# Designing a nanobody against plethodontid modulating factor

An aspartate sits on a helix of plethodontid modulating factor, a protein from Plethodontinae salamanders, with glutamates and hydrophobic side chains nearby. The starting nanobody meets it with its CDR2 loop, while CDR3 reaches neighbouring target loops. All structures and outcomes here are a model's predictions, plausible but untested by experiment.

Target: MRSTALLIVLVALFSTGEALRCYELDGTIVECEPGNDDICMYFNDGAEEFRRCGMRGECEDIDAIMKTDSTTFQCCSDDLCNA

Starting nanobody: QVQLQESGGGLVQAGGSLRVSCAASGRTLSDLINAWFRQAPGKEREFLAAMLRSGLTFYGDSVRGRFTISRDYAKNSVDLQLDGLRPEDTAVYYCAAGERVDYYRSADGYDYWGQGTQVTVSS

Here is the predicted structure of the unmutated complex.
């Protein structure tokens, strides 16, 4: 009987994480697709506004350009964190 | 050292389209923050579009929906497609780039500039 070995393998395979979910501007919740699923983003500088899934490199780029008091920028990696 | 060269300007009728290109030497443009500005006589430089290293794009209010910024990696160029042109779009169009930009809509934040290409829109 090999049931003990099968149980151990099944327990190890259950360690998968869930896909990140983010808000969009209209309040819609989306499940982020592979290749665009590092973080949730919110950006508003008075001229542009967006709320979506994104990648960490985008966050680093935005950090490199923002220097105004009116800019709101958030990158976060928790589920539904960009409300 | 980064040298930028605009091309593709010219005379076009209102409602027409034109594509301006910014080619670089000395550096890969996709490693920089890229932008387009324009300047009409007697006016300050106006922000048109920017593209960050990641490919994020931003547009000026007067051109959003009409102009499109893009990269051509094979040519090492950043292009601006100008659609729905109007006489008030007549200006010298400037390509700009920088490694860090304090505010992407401000011309003062960019380190490298081309000499400009004239776009003239007739009614």
């Amino acid at each position: 009987m090999r049931s003990t070995a099968l149980l151990i393998v099944l327990v190890a395979l259950f360690s998968t994480g869930e896909a990140l979910r983010c808000y969009e501007l209209d309040g819609t919740i989306v499940e982020c697709e592979p290749g665009n699923d590092d973080i949730c983003m919110y950006f508003n500088d008075g001229a542009e506004e967006f709320r979506r899934c994104g990648m960490r490199g985008e966050c680093e780029d935005i950090d490199a350009i923002m220097k105004t008091d009116s800019t709101t920028f958030q990158c976060c990696s928790d589920d539904l964190c960009n409300a | 050292q980064v040298q930028l060269q605009e091309s593709g300007g010219g005379l076009v009728q209102a409602g027409g389209s034109l594509r301006v290109s910014c080619a670089a030497s000395g550096r890969t443009l996709s490693d920089l923050i890229n932008a387009w500005f324009r300047q009409a006589p007697g006016k300050e430089r106006e922000f048109l579009a920017a593209m960050l290293r990641s490919g994020l794009t931003f547009y000026g209010d007067s051109v959003r929906g009409r102009f499109t910024i893009s990269r051509d990696y094979a040519k090492n160029s950043v292009d601006l497609q100008l659609d729905g042109l109007r006489p008030e779009d007549t200006a010298v169009y400037y390509c700009a780039a920088g490694e860090r930009v304090d505010y992407y809509r401000s011309a003062d934040g960019y380190d490298y500039w081309g000499q400009g290409t004239q776009v003239t829109v007739s009614s």

Numbering is sequential along each chain, and replacements are always in the nanobody.

## L56F/F58W

Binder L56 rests on target I62, and binder F58 on target F43, E48, F50 and I65. What if both grow larger?

Prediction: Affinity falls, and no reliable pose emerges. Crowding is possible, but neither replacement can be singled out.

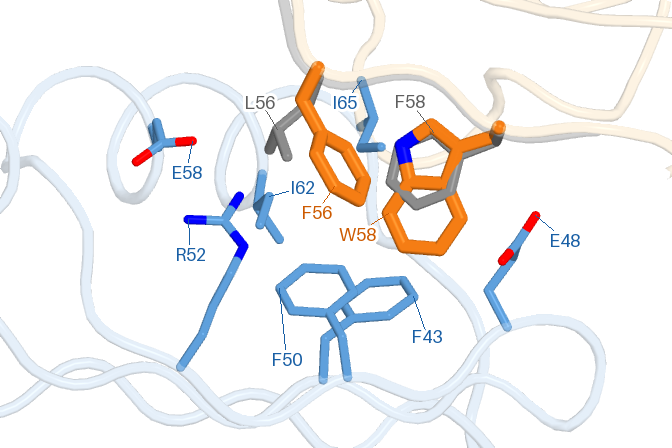
L56F/F58W overlaid on the earlier pose, with old side chains gray, new ones orange and target residues, including F43, F50 and I62, blue. Here and below, any dashes link polar atoms that lie close in one sampled model; the text counts only contacts that most of the models share.

## D102S

In CDR3, D102 touches target K67, and their backbones share a hydrogen bond. How does serine compare?

Prediction: Affinity holds steady. Serine keeps the contact without the bond, which seems dispensable. The starting design stays.

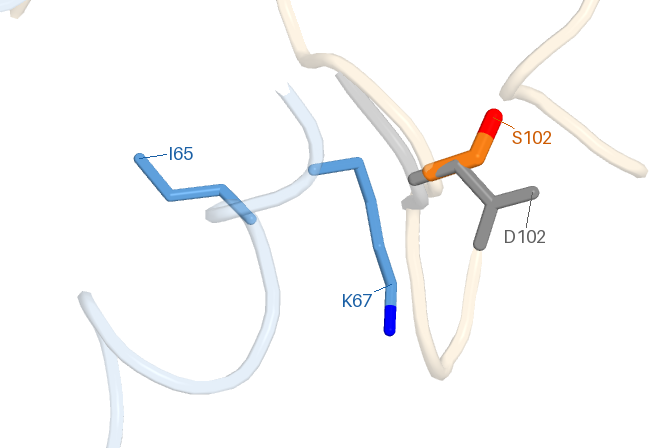
D102S beside target I65 and K67.

## S54E/Y59E

In CDR2, S54 touches target E58 and hydrogen-bonds to target D61, while Y59's backbone bonds to target E48. What do two glutamates do?

Prediction: Affinity falls, with no dependable pose. The acidic surface may repel the added negative charge.

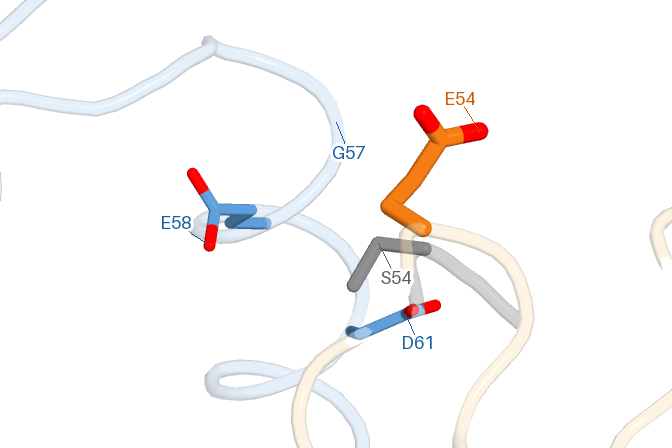
S54E near target G57, E58 and D61.

## R100F/R105L

CDR3's R100 and R105 lie against target A64 and A47, respectively. What if both turn hydrophobic?

Prediction: Affinity barely moves. The new residues only graze those alanines, apparently burying little surface, while binder Y103 gains contact with target D45.

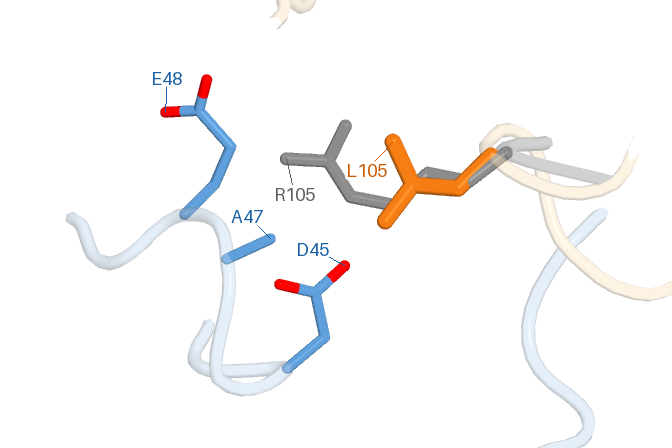
R105L with target D45, A47 and E48.

## S54K/V101A

Binder S54 meets target E58 and D61, and CDR3's V101 brushes target A64, I65 and M66. How do lysine and alanine fare?

Prediction: Affinity rises, making this the best design so far. K54 lies along target G57 and D61 and forms a salt bridge with E60. The backbones of binder G55 and L56 join that of K54 in bonding to target D61, and A101 settles onto target A64.

Some contacts disappear, including binder L52's with target I65. Complementary charge and a closer fit probably outweigh them, though either replacement could be responsible.

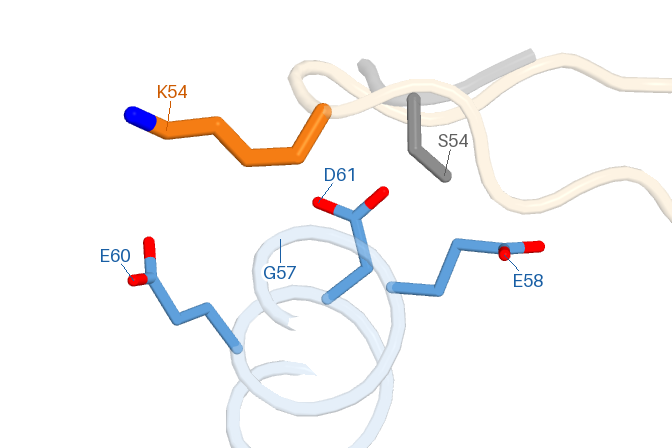
S54K among target G57, E58, E60 and D61.

## Y103N

With S54K/V101A carried forward, CDR3's Y103 leans on target M66. What happens with a small, polar asparagine?

Prediction: Affinity is essentially unchanged. N103 makes no lasting contact, suggesting that the ring contributes little.

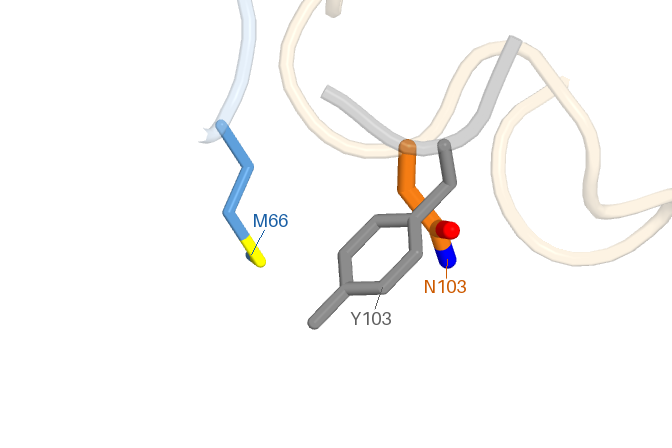
Y103N near target M66.

## F58Y/D102F

Binder F58 now contacts target F43 and E48, and binder D102 contacts target I65 and M66. What if the first gains a hydroxyl and the second becomes aromatic?

Prediction: Affinity falls sharply, and the pose is uncertain. Burying a hydroxyl or crowding CDR3 could be costly.

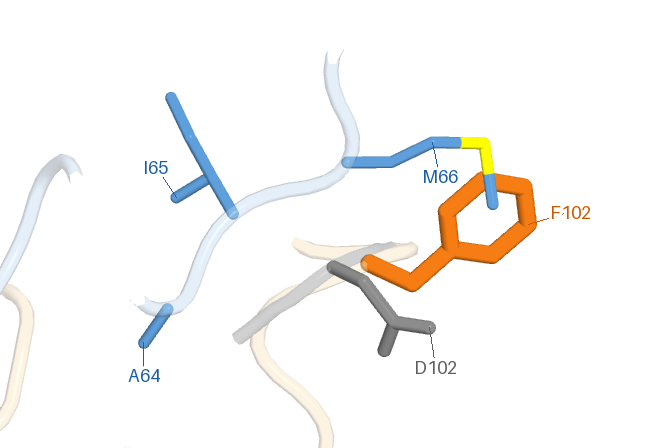
D102F overlaid on the earlier pose beside target A64, I65 and M66.

## F58P/Y59R

Binder F58 touches target F43 and E48, and binder Y59 bonds to that glutamate through its backbone. How do proline and arginine compare?

Prediction: Affinity falls steeply, leaving no trustworthy pose. Proline removes the aromatic ring and constrains the backbone, which might disturb both contacts, but arginine may contribute too.

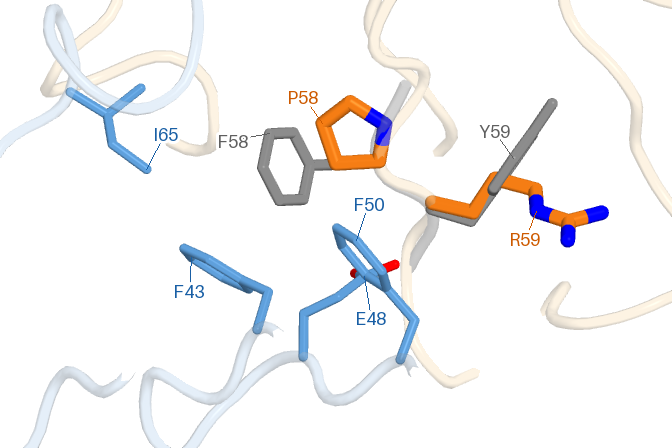
F58P/Y59R overlaid on the earlier pose near target F43, E48 and F50.

## R53K

CDR2's R53 now only skims target D61. Does the kind of positive side chain matter?

Prediction: Affinity stays level, and arginine is retained. K53 bonds to target D61 through its backbone, which needs no particular side chain.

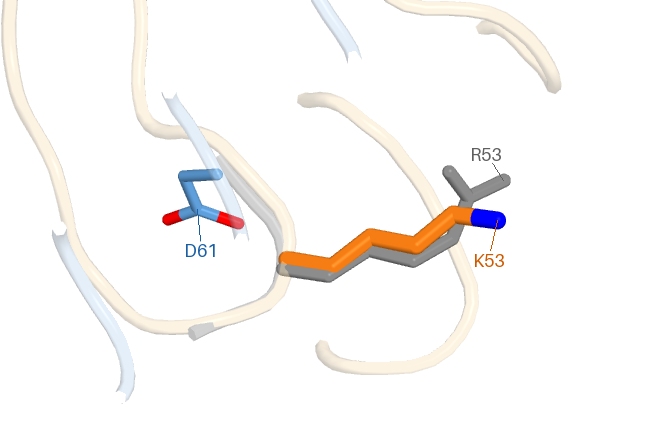
R53K beside target D61.

## L52S/K54T

Binder L52 and K54 both press against target D61, and the lysine pairs with target E60. What about two short side chains bearing hydroxyls?

Prediction: A large fall in affinity follows. Both new residues hydrogen-bond to target D61, and binder R53 forms a salt bridge with it. However, the bridge to target E60 goes, as do the backbone bonds from binder G55 and L56. That earlier arrangement seems worth more.

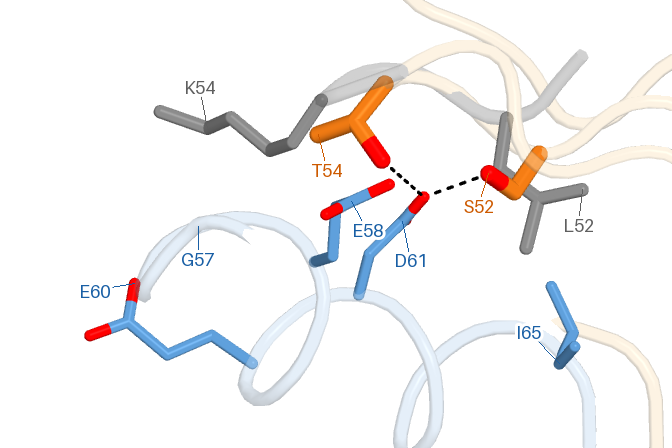
L52S/K54T near target E60, D61 and I65.

## L56F

Binder L56 nestles among target F50, E58, D61 and I62. How does phenylalanine do on its own?

Prediction: Affinity falls. The nanobody adopts a different pose, with F56 against target F43, D45, I65 and T71. The rigid ring probably fits poorly in leucine's place.

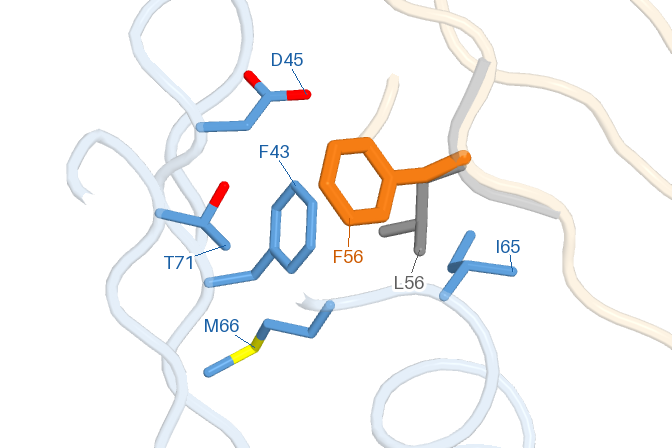
L56F near target F43, D45, I65 and T71, with the earlier binder overlaid on the new pose.

## Y104F

CDR3's Y104 rests on target I65. What does removing its hydroxyl do?

Prediction: Affinity rises, and Y104F joins the best design so far. The ring stays on target I65, which binder A101 now also reaches, and binder R105 gains a salt bridge to target D45. Tyrosine's initial hydrogen bond to that aspartate is already absent after S54K/V101A, so dropping the hydroxyl may cost little and let the loop settle.

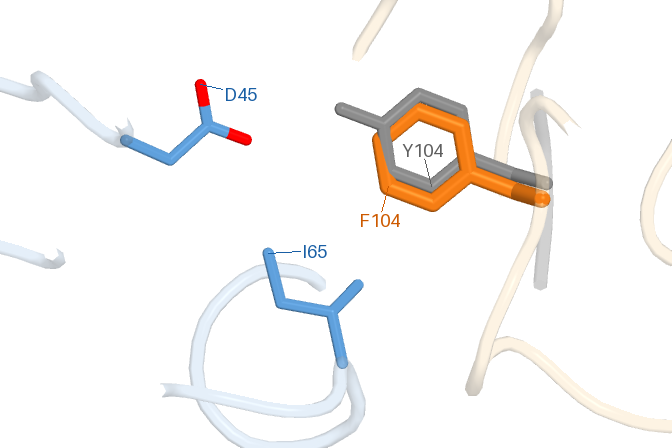
Y104F with target D45 and I65.

## L56M/Y103L

Binder L56 sits among target F50, E58, D61 and I62, while binder Y103 touches target M66. How do methionine and leucine serve?

Prediction: Affinity falls. M56 keeps its predecessor's contacts and adds target M41, but L103 has no steady partner and binder A101 loses target I65. Since Y103N is tolerated, methionine is a suspect, though it is not tested alone.

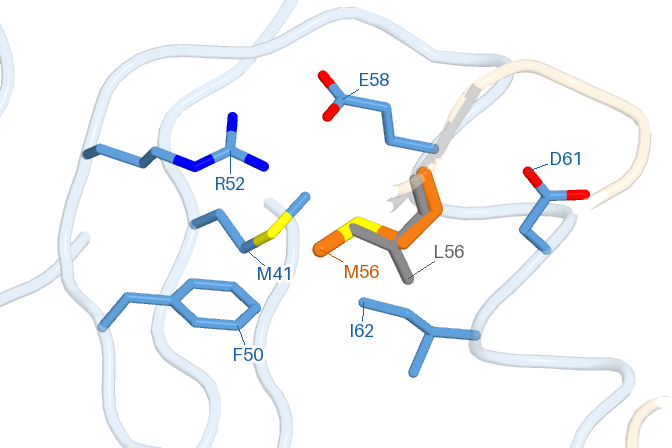
L56M among target M41, F50, D61 and I62.

## Y59V/Y103F

Binder Y59 bonds to target E48, and binder Y103 lies on target M66. What if both tyrosines are replaced?

Prediction: Affinity hardly changes, and the tyrosines stay. Both contacts survive, presumably because valine supplies the same backbone and phenylalanine a similar ring.

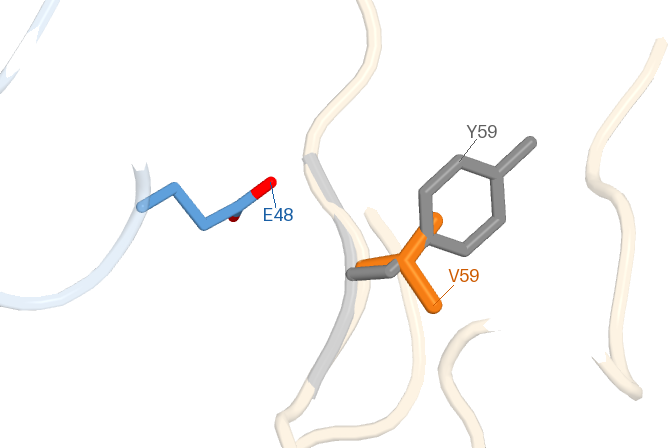
Y59V beside target E48.

## D102S/F104Y

Binder D102 grazes target M66, and binder F104 covers target I65. What comes of pairing serine with a restored tyrosine?

Prediction: Affinity falls. S102 gains a backbone bond to target M66, but binder A101 loses target I65 and binder R105 loses its bridge to target D45. This reverses the gains of Y104F, pointing to the hydroxyl.

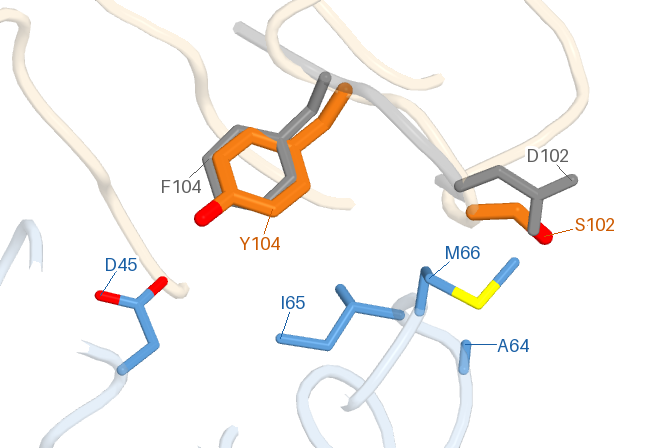
D102S/F104Y near target D45, I65 and M66.

## F58N

Binder F58 lies against target F43 and E48. What does a small amide do there?

Prediction: Affinity falls as the pose shifts. N58 bonds to the backbone of target D61 and touches I65, suggesting that the phenyl ring helps position the nanobody.

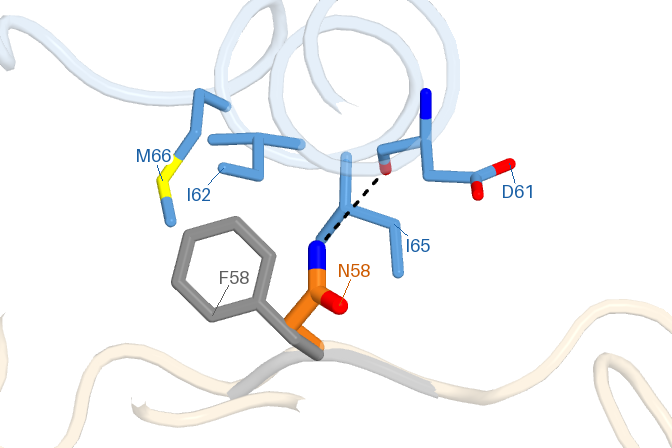
F58N near target D61 and I65, with the earlier binder overlaid on the new pose.

## R53Q/A101N

Binder R53's backbone now bonds to target D61, and binder A101 touches target A64 and I65. How do two amides fare?

Prediction: Affinity remains about the same, so neither is kept. Q53 only brushes target D61 and binder Y103 leaves target M66, but N101 preserves alanine's contacts, apparently being compact enough to fit.

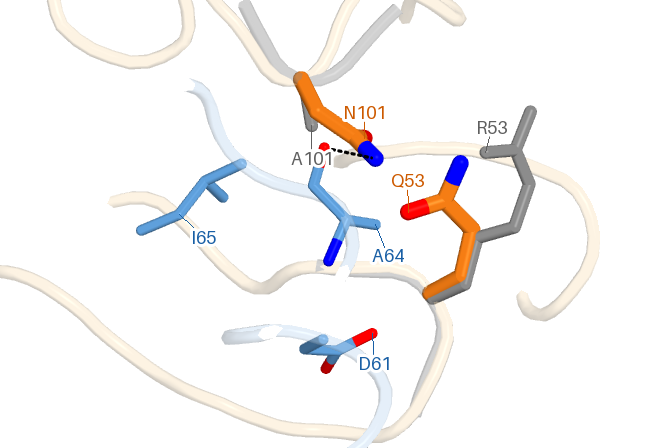
R53Q/A101N with target D61, A64 and I65.

## L52N/A101H

Binder L52 meets target D61, while binder A101 sits against target A64 and I65. What about asparagine and histidine?

Prediction: Affinity falls a long way, with no convincing pose to explain it. Lost leucine packing or histidine's bulk could be the cause.

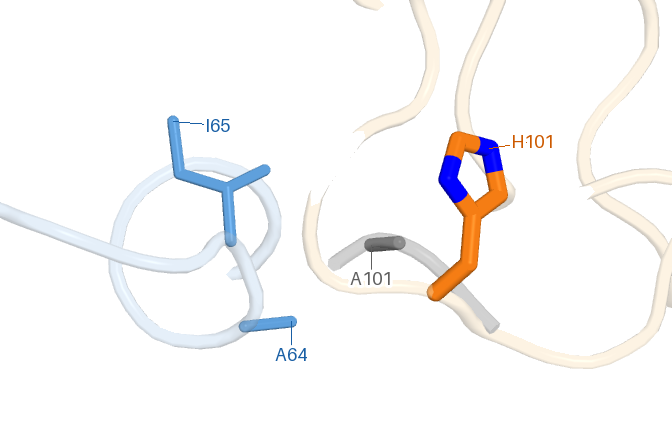
A101H overlaid on the earlier pose beside target A64 and I65.

## What this target wants

The best design overall carries S54K/V101A/Y104F, with a confidently modelled interface and far higher predicted affinity than the start.

Final nanobody: QVQLQESGGGLVQAGGSLRVSCAASGRTLSDLINAWFRQAPGKEREFLAAMLRKGLTFYGDSVRGRFTISRDYAKNSVDLQLDGLRPEDTAVYYCAAGERADYFRSADGYDYWGQGTQVTVSS

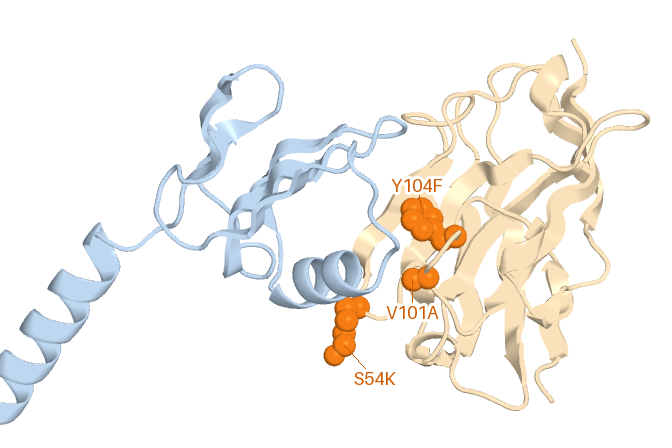
The final complex, with the target pale blue, the binder pale orange and the S54K/V101A/Y104F side chains as orange spheres.

The predictions favor a CDR2 whose backbone, from 53 to 56, hydrogen-bonds to target D61. Positive side chains match the surrounding acids: binder K54 pairs with target E60, framework R64 with target E48, and binder R105 with target D45 and E48.

For packing, they favor binder leucines at 52 and 56, phenylalanine at 58 against target F43, and a compact residue at 101 alongside phenylalanine at 104, both against target I65. Binder positions 53, 59 and 103 tolerate some variation.

In the binder, they argue against a ring at 56, replacing F58 and a hydroxyl on the ring at 104. Less certainly, because the evidence comes from paired replacements, they also discourage added acids in CDR2, polar residues at 52 and bulk at 101.